The target is a 2-oxoacid:acceptor oxidoreductase from Syntrophomonadaceae, possibly just one domain of it.

Target sequence: MARGVVTFSSDRCKACGLCILFCPKQIMGFDKTSINILGYHPVSLVKPEDCNGCGICAVMCPDLVIEVGRE

Starting binder, a nanobody numbered sequentially along its chain: QVQLQESGGGLVQAGGSLRLSCAASGTSISRNILGWYRQAPGKERELVAGINPGGTTPYADSVKGRFTISRDNAKNTVYLQMNSLKPEDTAVYYCAVFRRLPGHKHAYEYYWGQGTQVTVSS

The predicted pose of the binder on its target:
Amino acid sequence: MARGVVTFSSDRCKACGLCILFCPKQIMGFDKTSINILGYHPVSLVKPEDCNGCGICAVMCPDLVIEVGRE
Amino acid sequence: QVQLQESGGGLVQAGGSLRLSCAASGTSISRNILGWYRQAPGKERELVAGINPGGTTPYADSVKGRFTISRDNAKNTVYLQMNSLKPEDTAVYYCAVFRRLPGHKHAYEYYWGQGTQVTVSS
């Protein structure tokens, strides 16, 4: 079965939280260990093994941070 | 062009309820992603509730079961019903509209209201 693969352009992230809130698997969160060039903790995939590749996070992102593919 | 005006905040005792309203102009809310954020003093702004055009309404874990987002498309108004309020819910609450531009693959414009203060006393 295909797994989702998510790529982040983290320096575009303004930490709006939409992708986190709307993820049906609830596997995304903010990376509190880093700050991007805009001064935000960017979004990351906390449980990448649970991603199904649905792409809802990419659709929700207003800042073009997220690309979703499948292996 | 898009304007958002929140109302309904105030002082309430713990366990109480408030309903926030956000009247929108300059866009139809039925086709937009809508959210309620809050910001407590010294903390980052936090998205607590959302609603998309299809009617999916996810919530942050901190408010799930207590807060309900809804909309009235005829009044172009989005609401946040807040029940069982706790002192940690004290914050300025903002509504947000994320407007998808027709014919653009990933273009959103997003707009914020001015905020309404909610204070929950023990």
């Amino acid at each position: 079965m295909a797994r989702g693969v998510v790529t982040f352009s983290s320096d575009r992230c303004k930490a709006c939280g939409l992708c986190i809130l709307f993820c049906p698997k609830q596997i995304m969160g903010f990376d509190k260990t880093s700050i991007n060039i805009l001064g935000y903790h960017p979004v990351s995939l906390v449980k990448p093994e649970d991603c199904n590749g649905c792409g809802i996070c990419a659709v929700m992102c207003p800042d073009l941070v997220i690309e979703v593919g499948r292996e | 062009q898009v304007q958002l005006q929140e109302s309904g905040g105030g002082l309430v005792q713990a366990g109480g309820s408030l309903r926030l309203s956000c009247a929108a102009s300059g866009t139809s809310i039925s086709r937009n992603i809508l959210g309620w954020y809050r910001q407590a003093p010294g903390k980052e702004r936090e998205l607590v509730a959302g609603i998309n055009p299809g009617g999916t309404t996810p919530y942050a874990d901190s408010v799930k079961g207590r807060f309900t987002i809804s909309r009235d498309n005829a009044k172009n108004t989005v609401y946040l019903q807040m029940n069982s309020l706790k002192p940690e819910d004290t914050a300025v609450y903002y509504c947000a509209v994320f407007r998808r531009l027709p014919g653009h693959k990933h273009a959103y414009e997003y707009y914020w209201g001015q905020g309404t203060q909610v204070t929950v006393s023990s």

The target's site combines the largely hydrophobic helical residues Leu18, Leu21, Phe22 and Ala58 to Met60 with loops bearing Lys14, Cys16, Gly17 and Cys61 to Leu64. Every structure and outcome here is a computed prediction, and nothing was measured in an assay. Each variant is built on the current lead, initially the starting nanobody, and its mutations carry forward only if it takes over.

What happens with alanine in place of Thr56, tyrosine in place of Phe98 and aspartate in place of Tyr108? The variant ranks far worse, with no reliable binding mode. In the lead, CDR3's Phe98 lies against the target's Leu18 and Pro62, where an added hydroxyl may fit poorly, though any of these mutations could be responsible.

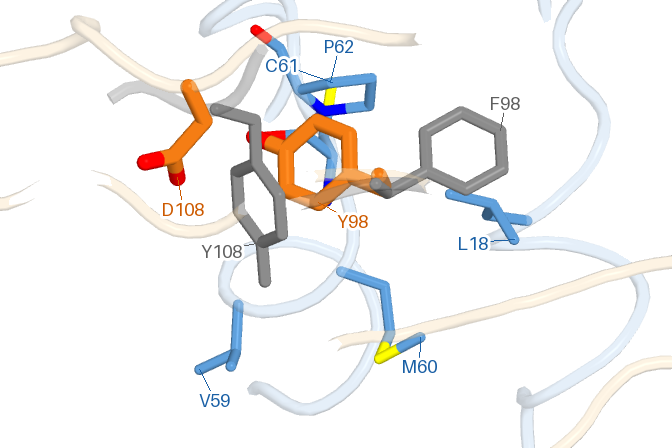
Tyrosine 98 and aspartate 108 are overlaid on the lead's pose near target Leu18, Val59 and Pro62, with old side chains gray, new ones orange and target residues blue. These views use one predicted model apiece and draw its polar contacts as dashes; the text goes by what most predictions agree on, which may be fewer bonds.

How about glutamine in place of Pro58, aspartate in place of Tyr59 and asparagine in place of Phe98? This is predicted to be very damaging, and the pose becomes uncertain. CDR2's Pro58 normally rests on the target's Leu21 and Phe22, so polar replacements here and at 98 probably weaken hydrophobic packing.

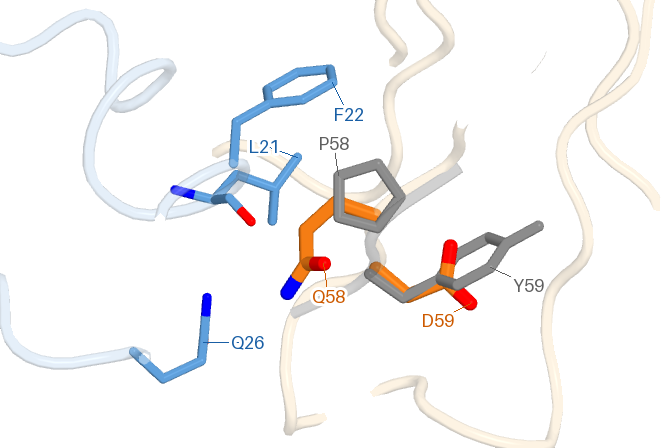
Glutamine 58 and aspartate 59 are overlaid near target Leu21, Phe22 and Gln26.

What of methionine in place of Tyr59, leucine in place of Phe98 and glutamate in place of Tyr108? The set is expected to hurt badly, leaving no dependable pose. Leucine is hydrophobic but lacks phenylalanine's flat ring, and glutamate removes a tyrosine that touches the target's Pro62 and hydrogen-bonds to its Val59 backbone.

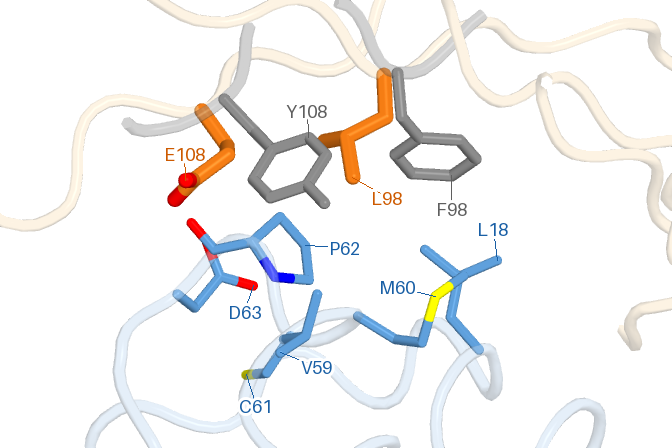
Glutamate 108 and leucine 98 are overlaid near target Leu18, Val59 and Pro62.

What follows from serine in place of Asn52 and lysine in place of both Tyr59 and Phe98? The complex is predicted to be greatly destabilized, with no convincing arrangement. Asn52 touches the target's Phe22, but the likelier trouble is a charge at 98, between its nonpolar Leu18 and Pro62.

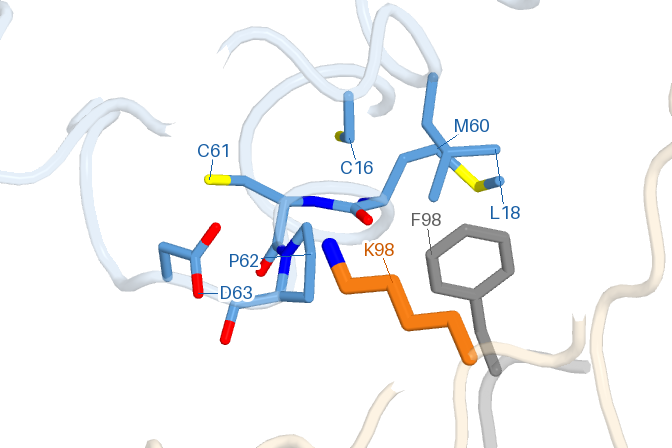
Lysine 98 is overlaid near target Leu18, Pro62 and Asp63.

How does CDR3 fare with arginine in place of both His104 and Tyr110, and aspartate in place of Tyr108? The variant ranks better and becomes the current lead. The tyrosines' hydrogen bonds and Pro62 packing give way to salt bridges, from Asp108 to the target's Lys14 and from Arg110 to its Asp63. These pairings seem to outweigh each newcomer's proximity to a matching charge. Position 104 makes no lasting contact before or after.

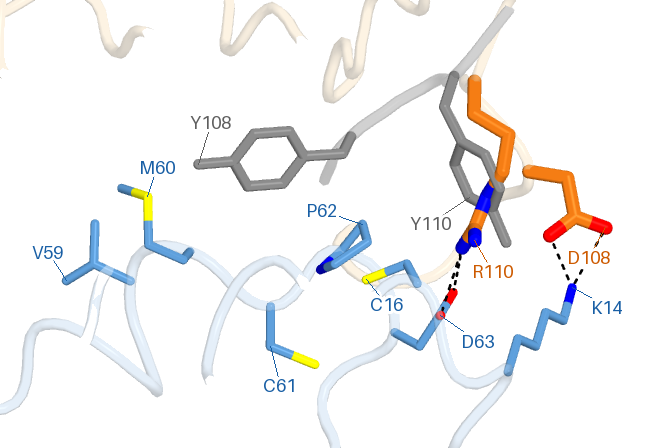
Arginine 110 and aspartate 108 appear with target Lys14, Pro62 and Asp63.

What about valine in place of Pro58, leucine in place of Phe98 and glutamate in place of Arg110? This is predicted to be very harmful, and no trustworthy pose emerges. Besides altering hydrophobic contacts, it puts a negative charge where arginine paired with the target's Asp63, which may cause repulsion.

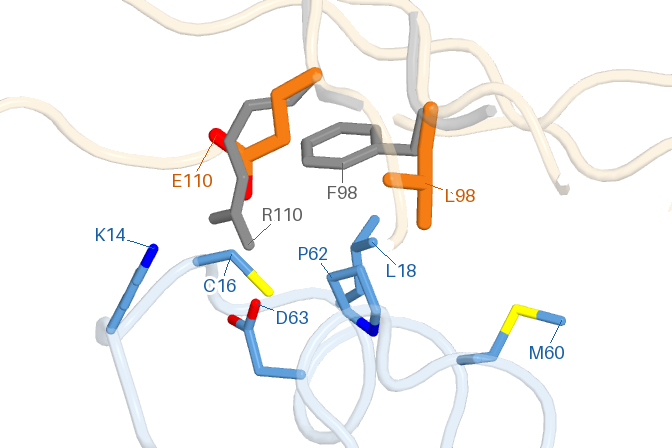
Leucine 98 and glutamate 110 are overlaid near target Lys14, Leu18 and Asp63.

What comes of glycine in place of Pro58, isoleucine in place of Lys105 and serine in place of Arg110? The variant ranks much worse, its placement unresolved. Lys105 only grazes the target's Leu64, so losing the proline ring and the Asp63 salt bridge seems more consequential.

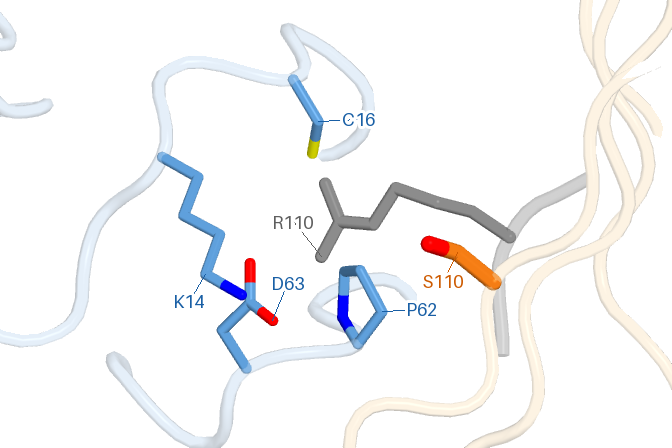
Serine 110 appears with target Lys14, Cys16 and Asp63.

What happens with valine in place of Ile33 and methionine in place of Arg110? The pair is predicted to be advantageous and gives the new lead. In CDR1, Val33 keeps the target's Leu18 and Met60 but loses Phe22, while Met110 gives up the salt bridge and merely brushes Cys16. The gain may lie elsewhere in CDR3: Arg104 now hydrogen-bonds to the target's Cys61 backbone and takes over from His106 against its Leu64, and Asp108 bonds backbone to backbone with its Pro62.

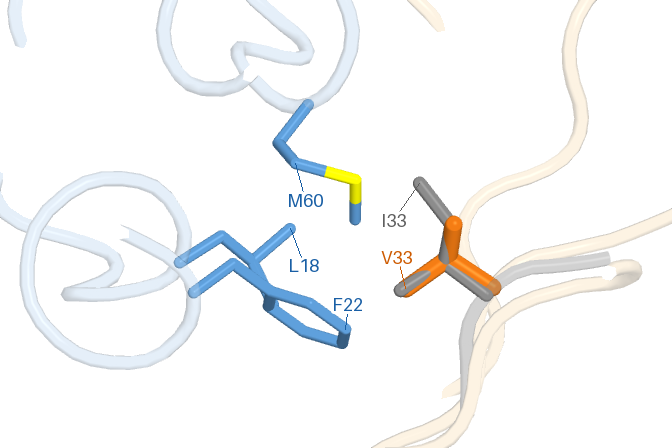
Valine 33 appears with target Leu18, Phe22 and Met60.

What is the effect of isoleucine in place of Gly50, with tyrosine in place of both Asn52 and Asp108? A large destabilization is predicted, without a credible pose. Gly50 sits just within reach of the target's Leu21 and Phe22, and Asn52 meets its Phe22 and Met60, so added bulk may crowd CDR2.

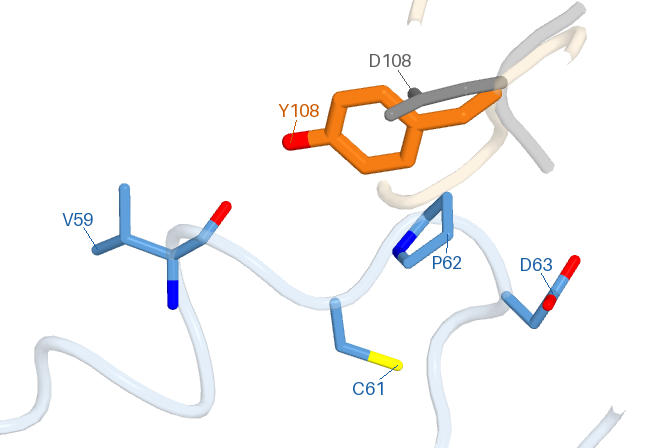
Tyrosine 108 is overlaid near target Val59, Cys61 and Pro62.

How about tyrosine in place of Gly50, alanine in place of Thr56 and methionine in place of His106? These are expected to hurt considerably, and the docking is uncertain. Position 50 again may lack room, while alanine shortens a side chain now resting on the target's Phe22. His106 only skims its Leu64.

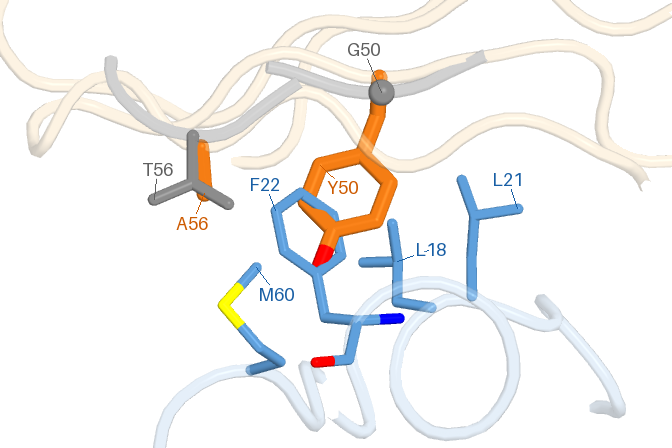
Tyrosine 50 and alanine 56 are overlaid near target Leu21 and Phe22.

What of phenylalanine in place of Tyr59 and tryptophan in place of Arg100? The variant ranks far below the lead, with no settled pose. Tyr59 hardly contacts the target, whereas CDR3's Arg100 hydrogen-bonds to the target's Val59 and Cys61 backbone, a role tryptophan probably cannot reproduce.

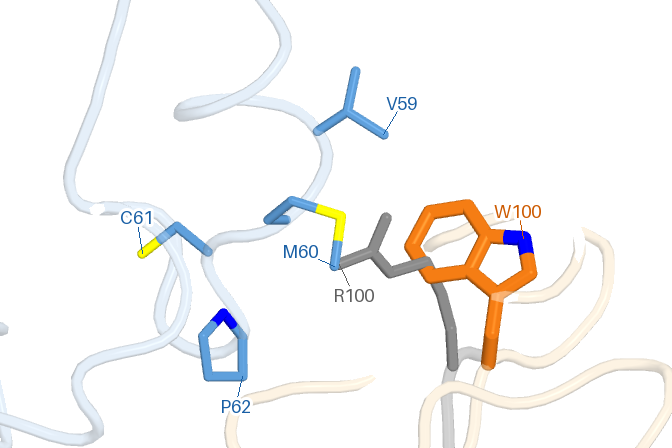
Tryptophan 100 is overlaid near target Val59 and Cys61.

What follows from aspartate in place of Asn52 and tyrosine in place of Asp108? The pair is predicted to be highly damaging. Asp52 keeps the target's Phe22 but not Met60. Tyr108 bonds to its Val59 backbone and covers Met60 to Pro62, yet the Pro62 backbone bond disappears. Arg100 and Arg104 both release the target's Cys61, and Arg104 leaves Leu64, losses that apparently outweigh the extra packing.

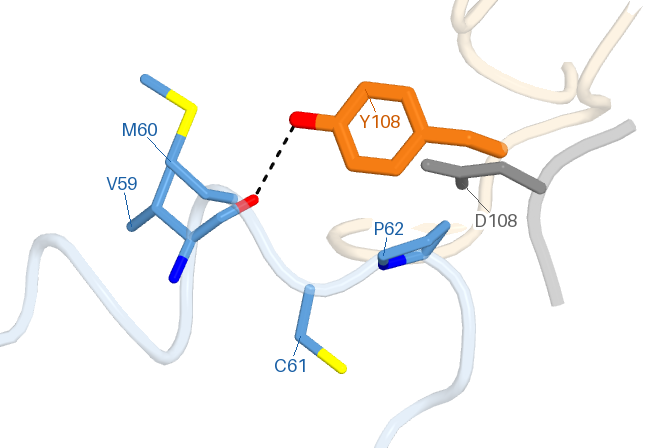
Tyrosine 108 appears with target Val59 to Pro62.

What about phenylalanine in place of Lys105 and serine in place of Asp108? This is expected to hurt a great deal. Phe105 finds no stable partner, and Ser108 preserves the contacts with the target's Pro62. However, Val33 trades the target's Leu18 for Phe22, and Arg100 and Arg104 again lose Cys61, suggesting that aspartate's side chain helps position them.

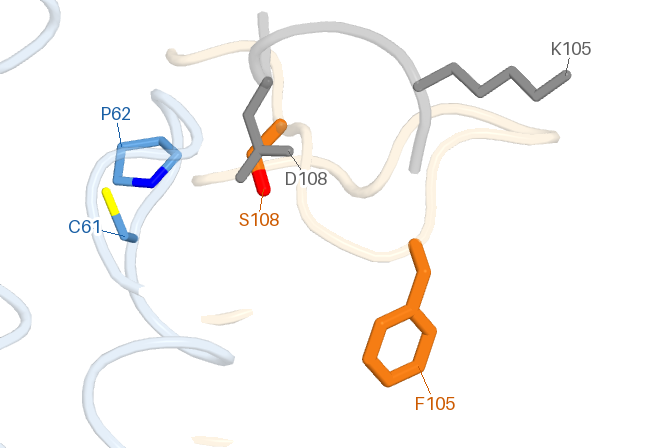
Serine 108 and phenylalanine 105 appear with target Cys61 and Pro62.

What comes of aspartate in place of Asn52, lysine in place of Tyr59 and arginine in place of Met110? The combination is predicted to stabilize the complex and becomes the current lead. Arg110 restores the salt bridge to the target's Asp63, despite nearby Lys14. Arg104 adds a bond to the target's Ala58 backbone, and Val33 regains its Phe22. Asp52 loses Met60 and Lys59 remains marginal, so their contacts explain little.

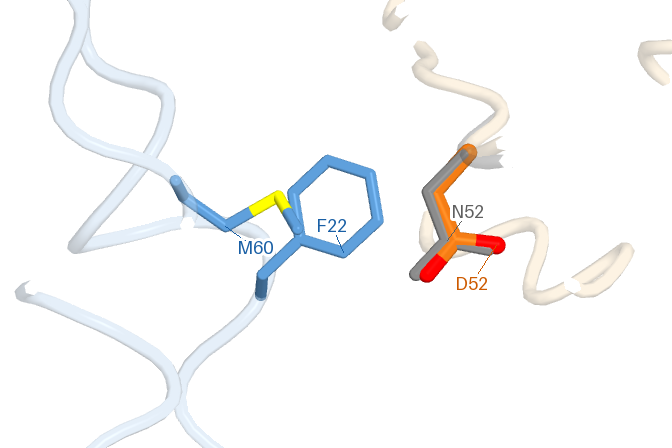
Aspartate 52 appears with target Phe22 and Met60.

How does the binder fare with methionine in place of Asp52, tryptophan in place of Asp108 and tyrosine in place of Arg110? It ranks much worse. Met52 and Trp108 both reach the target's Met60, and Tyr110 lies along its Cys16, Pro62 and Asp63, hydrogen-bonding to the last. That seems poor compensation for losing the salt bridge, the Pro62 backbone bond and Arg104's bonds to target Ala58 and Cys61.

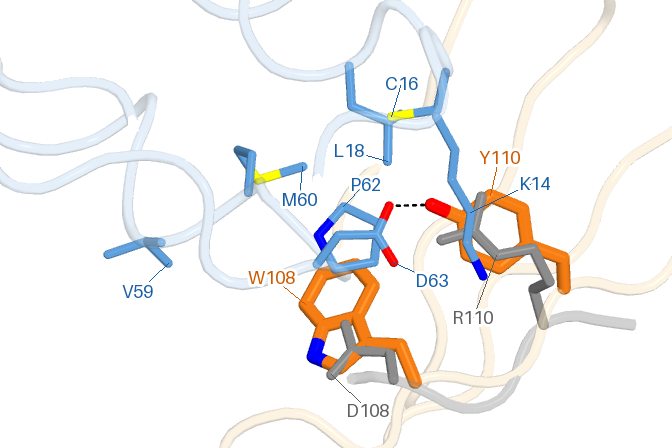
Tyrosine 110 and tryptophan 108 appear with target Cys16, Met60, Pro62 and Asp63.

What is the effect of serine in place of Asp52, tyrosine in place of Lys59 and asparagine in place of Asp108? The prediction is strongly harmful. CDR2's contacts hold, but Asn108 only grazes the target's Pro62, and Arg104 loses its bonds to target Ala58 and Cys61. Since asparagine resembles aspartate in shape, the missing charge may be the cause.

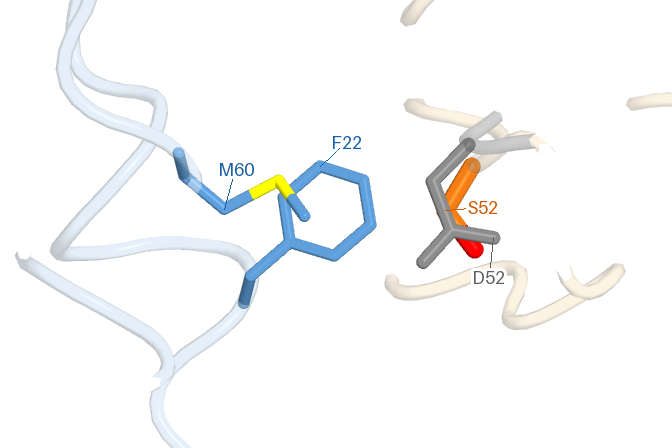
Serine 52 appears with target Phe22 and Met60.

What happens with isoleucine in place of Thr56, valine in place of Pro58 and glutamine in place of Arg110? The variant ranks far worse and has no reliable pose. Staying hydrophobic beside the target's Leu21 and Phe22 may not suffice if the shape changes, and neutral glutamine cannot form the Asp63 salt bridge.

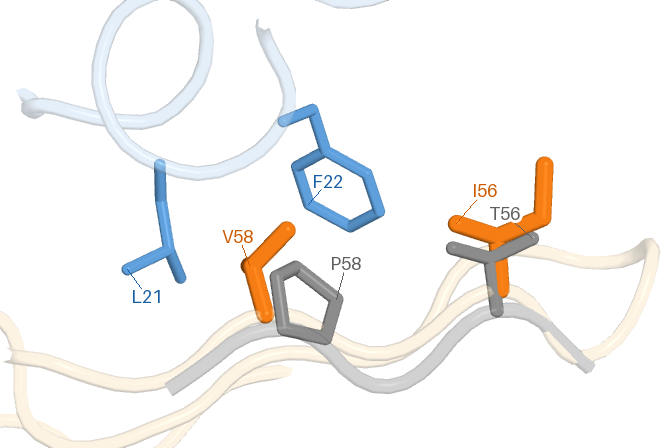
Valine 58 and isoleucine 56 are overlaid near target Leu21 and Phe22.

The best design overall is the current lead, which carries Val33, Asp52, Lys59, Arg104, Asp108 and Arg110. It ranks far better than the start, with a confidently predicted interface.

Final sequence: QVQLQESGGGLVQAGGSLRLSCAASGTSISRNVLGWYRQAPGKERELVAGIDPGGTTPKADSVKGRFTISRDNAKNTVYLQMNSLKPEDTAVYYCAVFRRLPGRKHADERYWGQGTQVTVSS

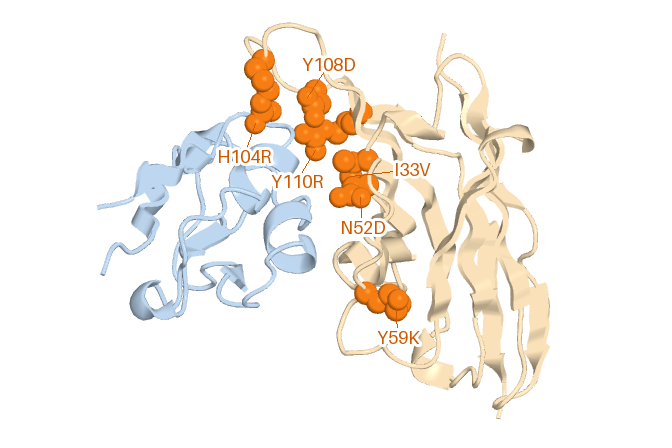
The final complex shows the target in pale blue, the binder in pale orange and side chains differing from the start as orange spheres.

Because mutations always came in groups, individual roles remain inferences. The predictions favor close, mostly nonpolar cover for the target's Leu18, Leu21 and Phe22, supplied by the binder's Val33, Leu47, Thr56, Pro58 and aromatic Phe98, with framework Tyr37 bonding to the target's Cys16 backbone.

They also favor hydrogen-bond donors for the target's backbone at Ala58, Val59 and Cys61, provided by Arg100 and Arg104. Aspartate at binder position 108 lies against the target's Pro62 and appears to support that network. Arginine at 110 complements the target's Asp63, although methionine also features in an improved variant.

The predictions argue against adding bulk at the binder's Gly50, replacing its Thr56, Pro58, Phe98 or Arg100, and exchanging Asp108 for a neutral residue, even one that touches more of the target.